# Antibody Fv variants against a helical surface of FliT

The binder covered a largely helical surface of the flagellar protein FliT from Hyphomicrobiales, formed by residues near the N terminus and a second stretch midway along the sequence. All structures and outcomes were computed, and none came from an assay.

Target sequence: MRPSYERQLAALEASYRELLLSALQGCAKGQWGLFGSYERVGLRDPAREELLELGSKIERLRHKCGIEPFQLHERFLQMGSRLSNTPGEPKLAQRWLDELT

Starting Fv: VH: QVQLVQSGAEVKKPGSSVKVSCKASGGTFSKDSISWVRQAPGQGLEYLGYIIPLNGTARYNQKFKGRVTITADKSTSTAYMELSSLRSEDTAVYYCARELPDVYSEEASDYWGQGTMVTVSS VL: DVVMTQSPLSLPVTLGQPASISCRSSQSLQDDDGDDYLYWFQQRPGQSPRRLIYKASNRDSGVPDRFSGSGSGTDFTLKISRVEAEDVGVYYCMQDFDDPLTFGQGTKLEIK

This is the structural model for those sequences.
Amino acid sequence: MRPSYERQLAALEASYRELLLSALQGCAKGQWGLFGSYERVGLRDPAREELLELGSKIERLRHKCGIEPFQLHERFLQMGSRLSNTPGEPKLAQRWLDELT
Amino acid sequence: QVQLVQSGAEVKKPGSSVKVSCKASGGTFSKDSISWVRQAPGQGLEYLGYIIPLNGTARYNQKFKGRVTITADKSTSTAYMELSSLRSEDTAVYYCARELPDVYSEEASDYWGQGTMVTVSS
Amino acid sequence: DVVMTQSPLSLPVTLGQPASISCRSSQSLQDDDGDDYLYWFQQRPGQSPRRLIYKASNRDSGVPDRFSGSGSGTDFTLKISRVEAEDVGVYYCMQDFDDPLTFGQGTKLEIK
């Protein structure tokens, strides 16, 4: 792996994890929606856009390196798909937060 | 604006160790990598390694096999480079440098510390 | 390791005249997307290095437009269109394509 790619991935993935942990904490407390529709929670979801952008950059770079997709971002996207039509997001956020800490 | 401030010059005996600090003044570590580079008197630049301060992941130039350790303390926004088993050829100015990943910024930039002179003599 | 070879090693220039510094790598620095992982640094007397150019041809923030980088693959050039007194110093190329990162030997630019 090119040194530039390795350093960029390491920094981006660390940033993603920190942002995700902060977003899950807020979501678990009911402060904002993270995975489901922004409209269902009625709250601005500033971390969701940043996680999507950052995750996209990570996946593009992983693809260039020929390595597996970033599992944190994969799960983030899968949880969004599953939660689009159902309540329960704070409990699921707390469960994921517990697994990561 | 972020500046990198390094610890002061050191005079060391062969076989000892040195630990140079690099503090991010005016900001905190965020999406950074911190690299260490040295320059022997009258010579060019030589790469030592880097650290990702958010999680402590570090990588080293294999030339220094086991003699270099790079660490960081997020709470003080300070990175450290320790070089052990010092030899006279380790006499150099040691620099830390910070870079932002180019995927974050439309406008790339780097920041360098002022350098720390390490003299190894009997 | 990737060997970076600069020429000339010493470059005396008259104020206001152009300067050109060559850097050659022992292997291609170009990735599959056509990006060249070649960087140019300036070190003024008594100062820390400062990056001028990233990915062969892109100027860093605050770098005067009289500096330009060109080239690809294994052959790269840093040009200064009109040398000023503040440009005195040593210029280094660096590759960030293959581990470990390596620098050229430096080119000392002097006003004659």

Numbering runs sequentially along each chain rather than following an antibody scheme. Binder residues are labelled heavy or light.

## 1. Heavy Glu106Asp

The first mutation shortened heavy Glu106 in CDR-H3, whose contacts were unknown because the starting Fv could not be placed reliably. Its predicted effect on binding was an improvement, and this design became the current lead. The aspartate made no lasting contact with the target, leaving the gain unexplained.

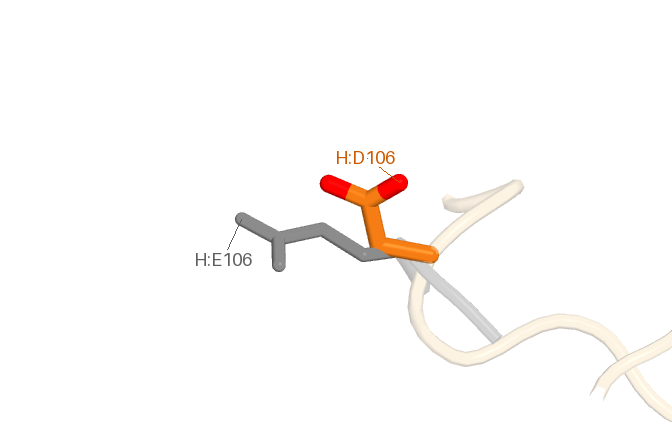
Heavy Glu106Asp is shown with the old side chain gray and the new one orange; target residues, blue in close-ups, are too distant to appear. Each close-up shows one of several predicted models, with close polar atoms joined by dashes; the description keeps to bonds found in a majority of the models.

## 2. Heavy Asp102Asn

Heavy Asp102Asn altered a CDR-H3 residue that rested against target Gln8 and hydrogen-bonded to it, partly through backbone atoms. The mutation was predicted to hurt binding severely. No dependable pose remained. Since asparagine is similar in size, the carboxylate itself may have mattered.

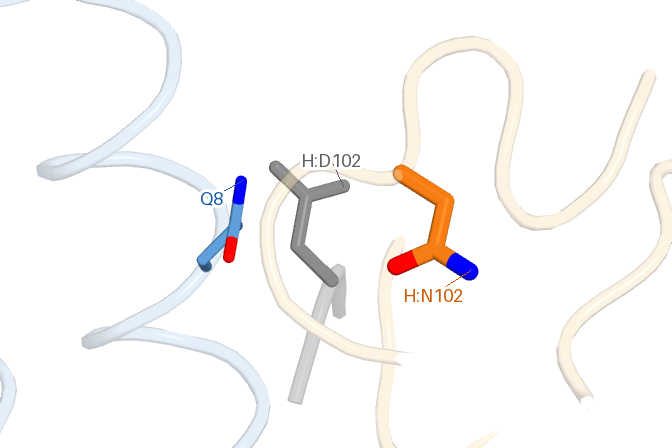
Heavy Asp102Asn is overlaid on the earlier pose beside target Gln8.

## 3. Heavy Asp102Ser

The heavy Asp102Ser variant was built from the current lead, giving the same partner of target Gln8 a short hydroxyl side chain. It was predicted to be much the weaker binder. Its placement was uncertain, suggesting that a hydroxyl could not stand in for the acid.

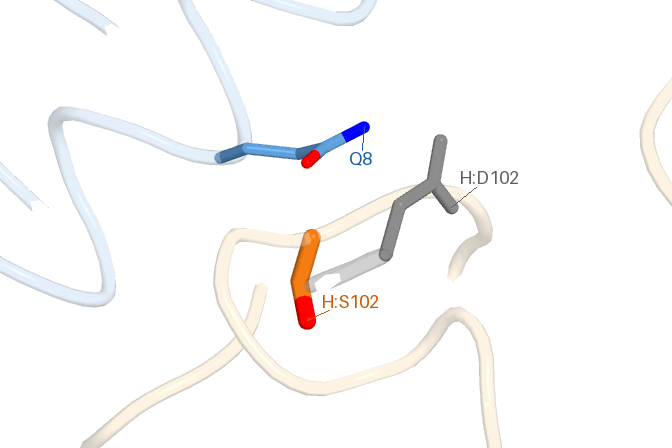
Heavy Asp102Ser is overlaid on the earlier pose beside target Gln8.

## 4. Heavy Ile52Gly

Heavy Ile52Gly removed a CDR-H2 side chain that lay against target Ala10 and Ala11. The computed result was a large impairment, with no reliable binding geometry. The alanines offer a shallow nonpolar patch, which glycine probably left uncovered.

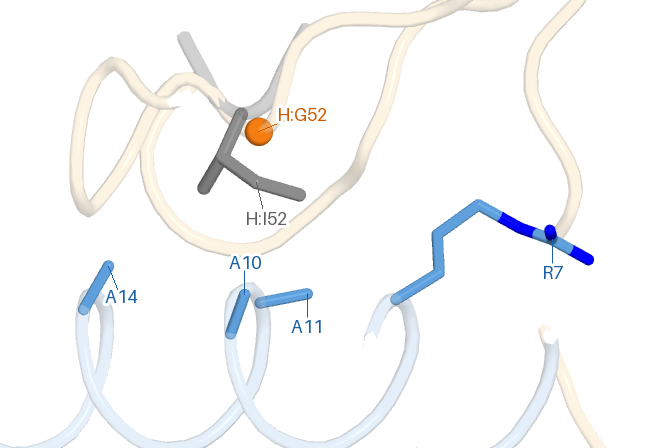
Heavy Ile52Gly is overlaid on the earlier pose with target Arg7, Ala10, Ala11 and Ala14.

## 5. Heavy Asp102Gly

Heavy Asp102Gly deleted the acidic side chain beside target Gln8. It sharply reduced predicted binding, and the complex was again poorly defined. Asparagine, serine and glycine all lack the carboxylate, which may have supported the Gln8 contact or the shape of this loop.

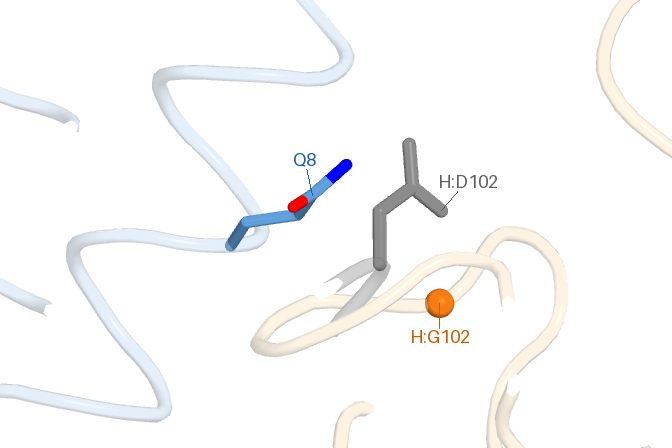
Heavy Asp102Gly is overlaid on the earlier pose beside target Gln8.

## 6. Heavy Leu100Lys

The heavy Leu100Lys variant put a charge at a CDR-H3 position with no persistent target contact. It was modelled as a weaker binder than the current lead. Lysine found no partner either, and packing was lost between heavy Ser33 and target Arg7 and between heavy Asp102 and target Gln8. Leucine may have braced these loops indirectly.

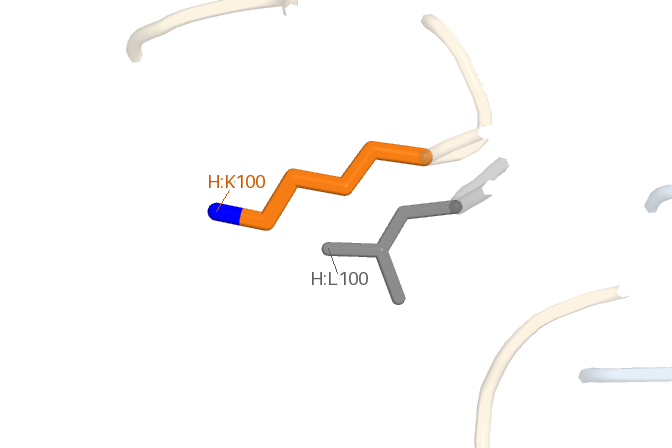
Heavy Leu100Lys is shown with no target residue near enough to draw.

## 7. Heavy Lys31Asp

Heavy Lys31Asp reversed the charge of a CDR-H1 residue that grazed target Ala11, Ser15, Glu50 and Leu54. The predicted effect was an impairment.

The aspartate lay near target Glu18, and repulsion may explain why the pose shifted. Heavy Tyr50 and Ile52 reached target Glu6, and heavy Pro101 met target Ala11. Meanwhile heavy Ile52 left target Ala11, and heavy Leu54 left target Ala14 and Ser15.

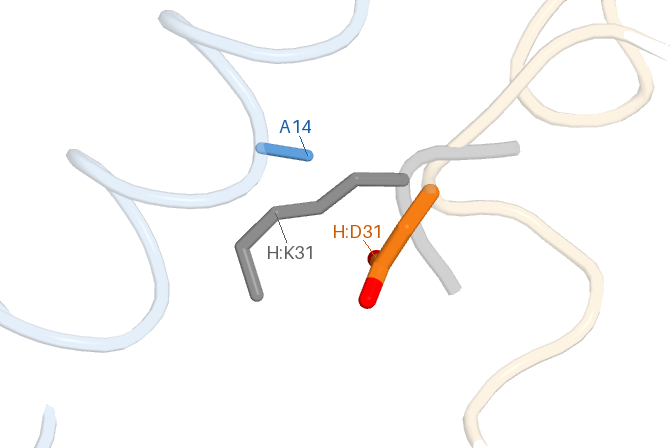
Heavy Lys31Asp is shown near target Ala14, with the earlier binder overlaid on the new pose.

## 8. Light Asp98Leu

Light Asp98Leu made a CDR-L3 residue nonpolar where it had only brushed target Pro3. The mutation was expected to hurt binding. The variant could not be positioned with confidence, a result that so marginal a contact did not explain.

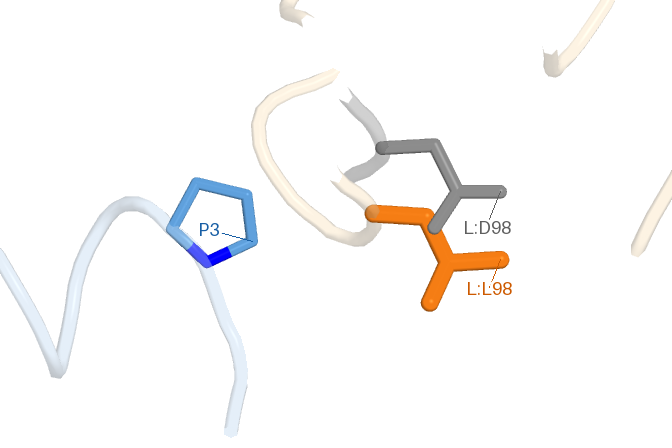
Light Asp98Leu is shown beside target Pro3.

## 9. Heavy Asn55Met

The heavy Asn55Met variant lengthened a CDR-H2 residue in glancing contact with target Ala14. It was predicted to bind far more weakly than the current lead. No trustworthy pose emerged, so crowding or a disturbed loop turn remained conjecture.

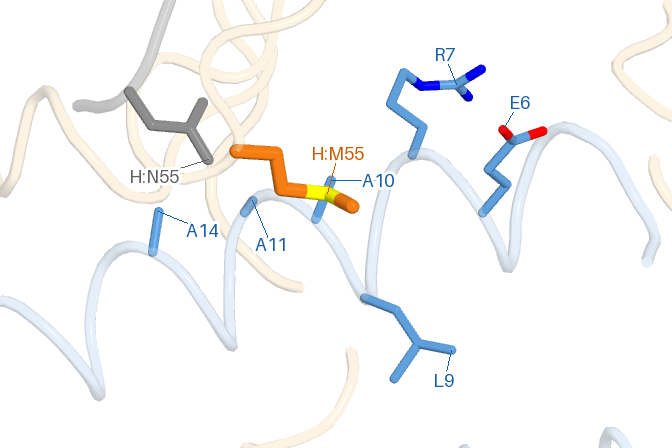
Heavy Asn55Met is overlaid on the earlier pose with target Glu6, Arg7, Leu9, Ala10, Ala11 and Ala14.

## 10. Light Asp96Asn

Light Asp96Asn neutralized a CDR-L3 residue that touched target Ser4 and formed a salt bridge with target Arg7. The computed outcome was impaired binding. The pose became uncertain, probably because an amide cannot replace the charge pairing with arginine.

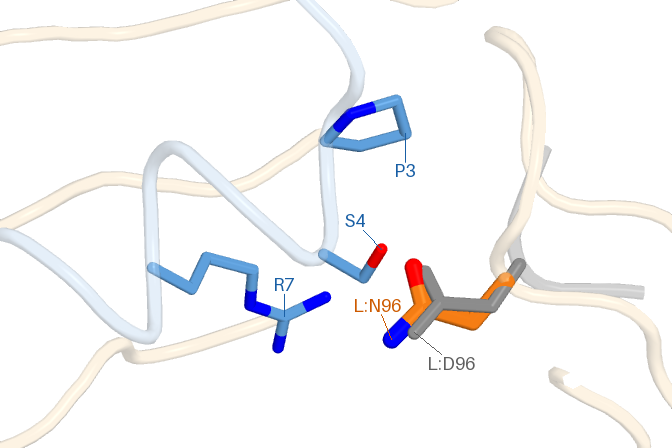
Light Asp96Asn is shown with target Pro3, Ser4 and Arg7.

## 11. Heavy Asp32Ser

Heavy Asp32Ser removed a charge from CDR-H1, where the aspartate skimmed target Ala11. It was predicted to help binding greatly and joined heavy Glu106Asp in the current lead.

Serine touched target Ala11 just as faintly, but heavy Ser30 gained a hydrogen bond to target Ser15, while light Asp96 lost its packing against target Ser4. A small neutral residue may have let CDR-H1 settle better against the helix.

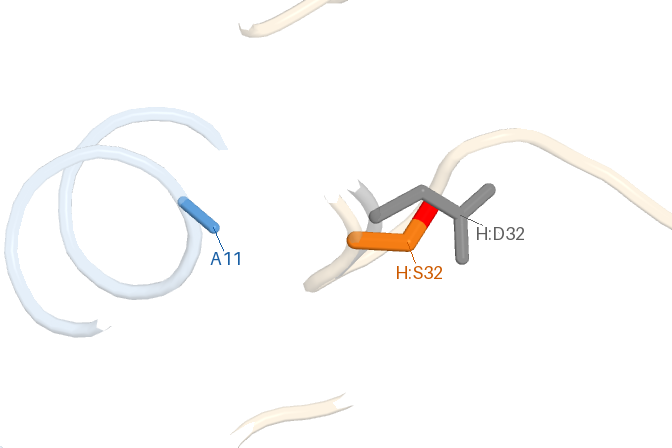
Heavy Asp32Ser is shown beside target Ala11.

## 12. Heavy Ile52Leu

The heavy Ile52Leu variant moved the branch point of the side chain covering target Ala10 and Ala11. It was modelled as a far weaker binder.

In a shifted pose, leucine lay against target Glu6, Arg7 and Ala10. Other contacts formed with target Ser4 and Glu6, but heavy Ser30 and Leu54 lost target Ser15, and heavy Lys31 lost a salt bridge to target Glu50. Together with the glycine result, this suggested a need for isoleucine's shape as well as its bulk.

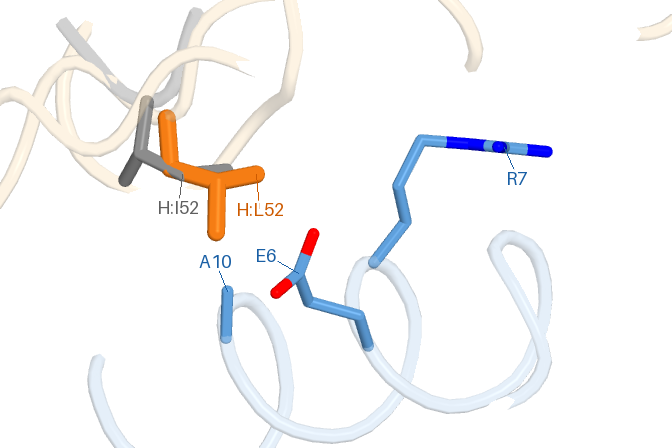
Heavy Ile52Leu is shown with target Glu6, Arg7 and Ala10, with the earlier binder overlaid on the new pose.

## 13. Heavy Ser32Met

Heavy Ser32Met enlarged the residue at the edge of target Ala11. The prediction was a severe impairment. Methionine held no stable contact, hydrogen bonds from heavy Ser30 to target Ser15 and heavy Asp102 to target Gln8 were lost, and heavy Ser33 left target Arg7. The position appeared to prefer a residue both small and uncharged.

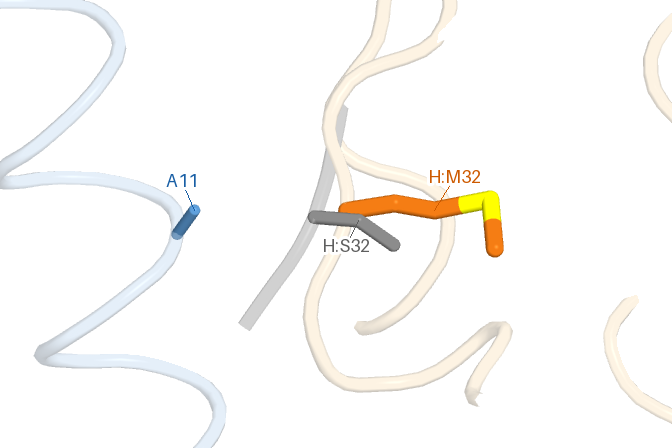
Heavy Ser32Met is shown beside target Ala11.

## 14. Light Asp33Glu

Light Asp33Glu extended a CDR-L1 acid that lay against target Lys64 in a salt bridge. Predicted binding was essentially unchanged, and the mutation was not kept.

Glutamate retained the packing without the bridge. Light Asp35 and Lys55 replaced light Asp31 as hydrogen-bond partners of target Tyr5, and heavy Lys31 exchanged target Glu50 for target Leu12. Gains and losses may have cancelled.

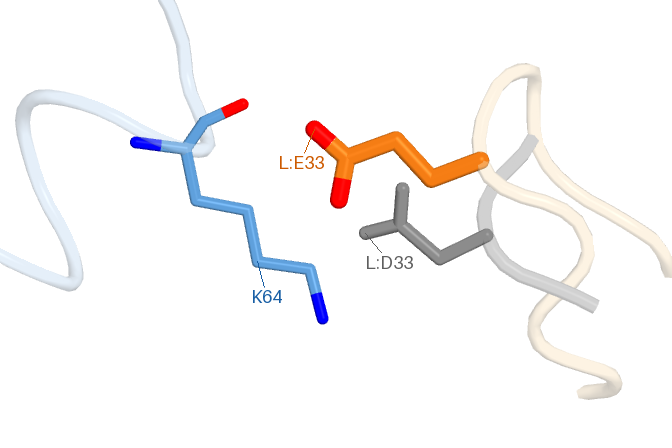
Light Asp33Glu is shown beside target Lys64.

## 15. Heavy Pro101Tyr

The heavy Pro101Tyr variant placed an aromatic ring in CDR-H3, where proline contacted target Gln8 and Leu12. It was predicted to be the stronger binder and became the current lead.

Tyrosine spanned target Arg7, Gln8, Ala11 and Leu12. Heavy Lys31 gained packing against target Leu12, as did heavy Val103 against target Glu53 and Leu54. This broader coverage apparently outweighed the hydrogen bonds lost between heavy Ser30 and target Ser15 and between heavy Asp102 and target Gln8.

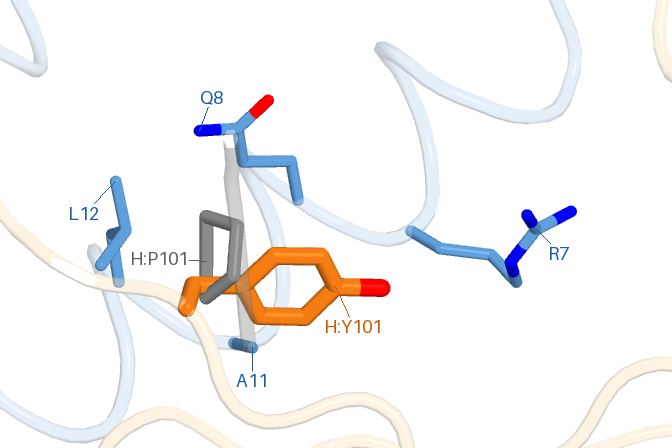
Heavy Pro101Tyr is shown with target Arg7, Gln8, Ala11 and Leu12.

## 16. Heavy Glu99Tyr

Heavy Glu99Tyr replaced a CDR-H3 acid that formed a salt bridge with target Arg7. The modelled effect was a large impairment.

Tyrosine had no consistent partner, and the binder moved. Contacts appeared at target Pro3, Glu6 and Glu18, while others were lost at target Ala11, Leu12 and Ser15. The salt bridge had probably helped anchor the pose, although the ring's bulk may also have interfered.

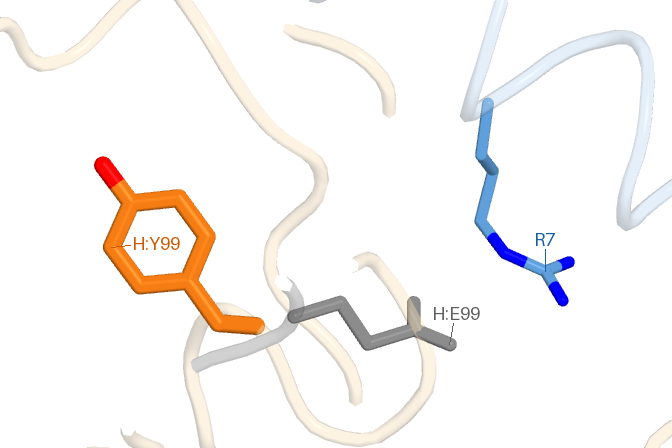
Heavy Glu99Tyr is shown beside target Arg7.

## Final design and target preferences

Design 15, carrying heavy Asp32Ser, Pro101Tyr and Glu106Asp, was best overall. It had a confidently modelled interface and was predicted to bind far better than the starting Fv.

Final Fv: VH: QVQLVQSGAEVKKPGSSVKVSCKASGGTFSKSSISWVRQAPGQGLEYLGYIIPLNGTARYNQKFKGRVTITADKSTSTAYMELSSLRSEDTAVYYCARELYDVYSDEASDYWGQGTMVTVSS VL: DVVMTQSPLSLPVTLGQPASISCRSSQSLQDDDGDDYLYWFQQRPGQSPRRLIYKASNRDSGVPDRFSGSGSGTDFTLKISRVEAEDVGVYYCMQDFDDPLTFGQGTKLEIK

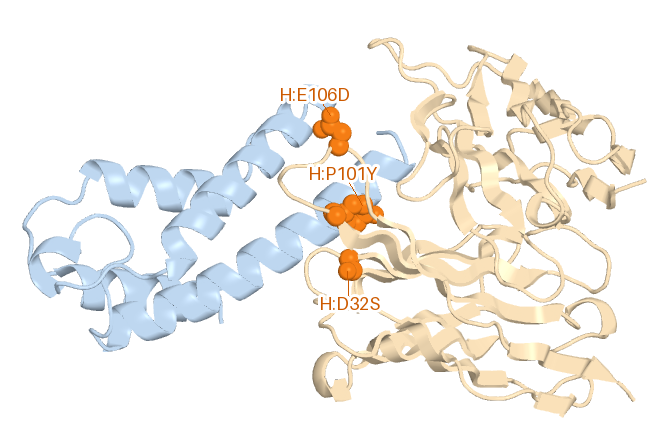
The final complex is shown with the target pale blue, the binder pale orange and the mutated side chains as orange spheres.

The predictions favored acids facing the target's basic residues, particularly heavy Glu99 and light Asp96 at target Arg7. In the final complex, heavy Asp106 also paired with target Lys57, and light Asp33 and Asp35 with target Lys64, although light position 33 tolerated glutamate. Heavy Arg59 and Lys74, neither of which was varied, met target Glu6 and Glu18, respectively.

Around target Ala10, Ala11 and Leu12, the predictions favored well-fitted packing from a β-branched isoleucine at heavy 52 and an aromatic tyrosine at heavy 101, with a small neutral residue at heavy 32. Aspartate was preferred at heavy 102, though it was varied only while its hydrogen bonds to target Gln8 were present.

The changes to avoid, by prediction, were removing the acids at target Arg7, placing an acid near target Glu18, reshaping heavy 52 and enlarging heavy 32. Sparse contact did not make a position safe to change, as the substitutions at heavy Leu100, heavy Asn55 and light Asp98 each weakened computed binding.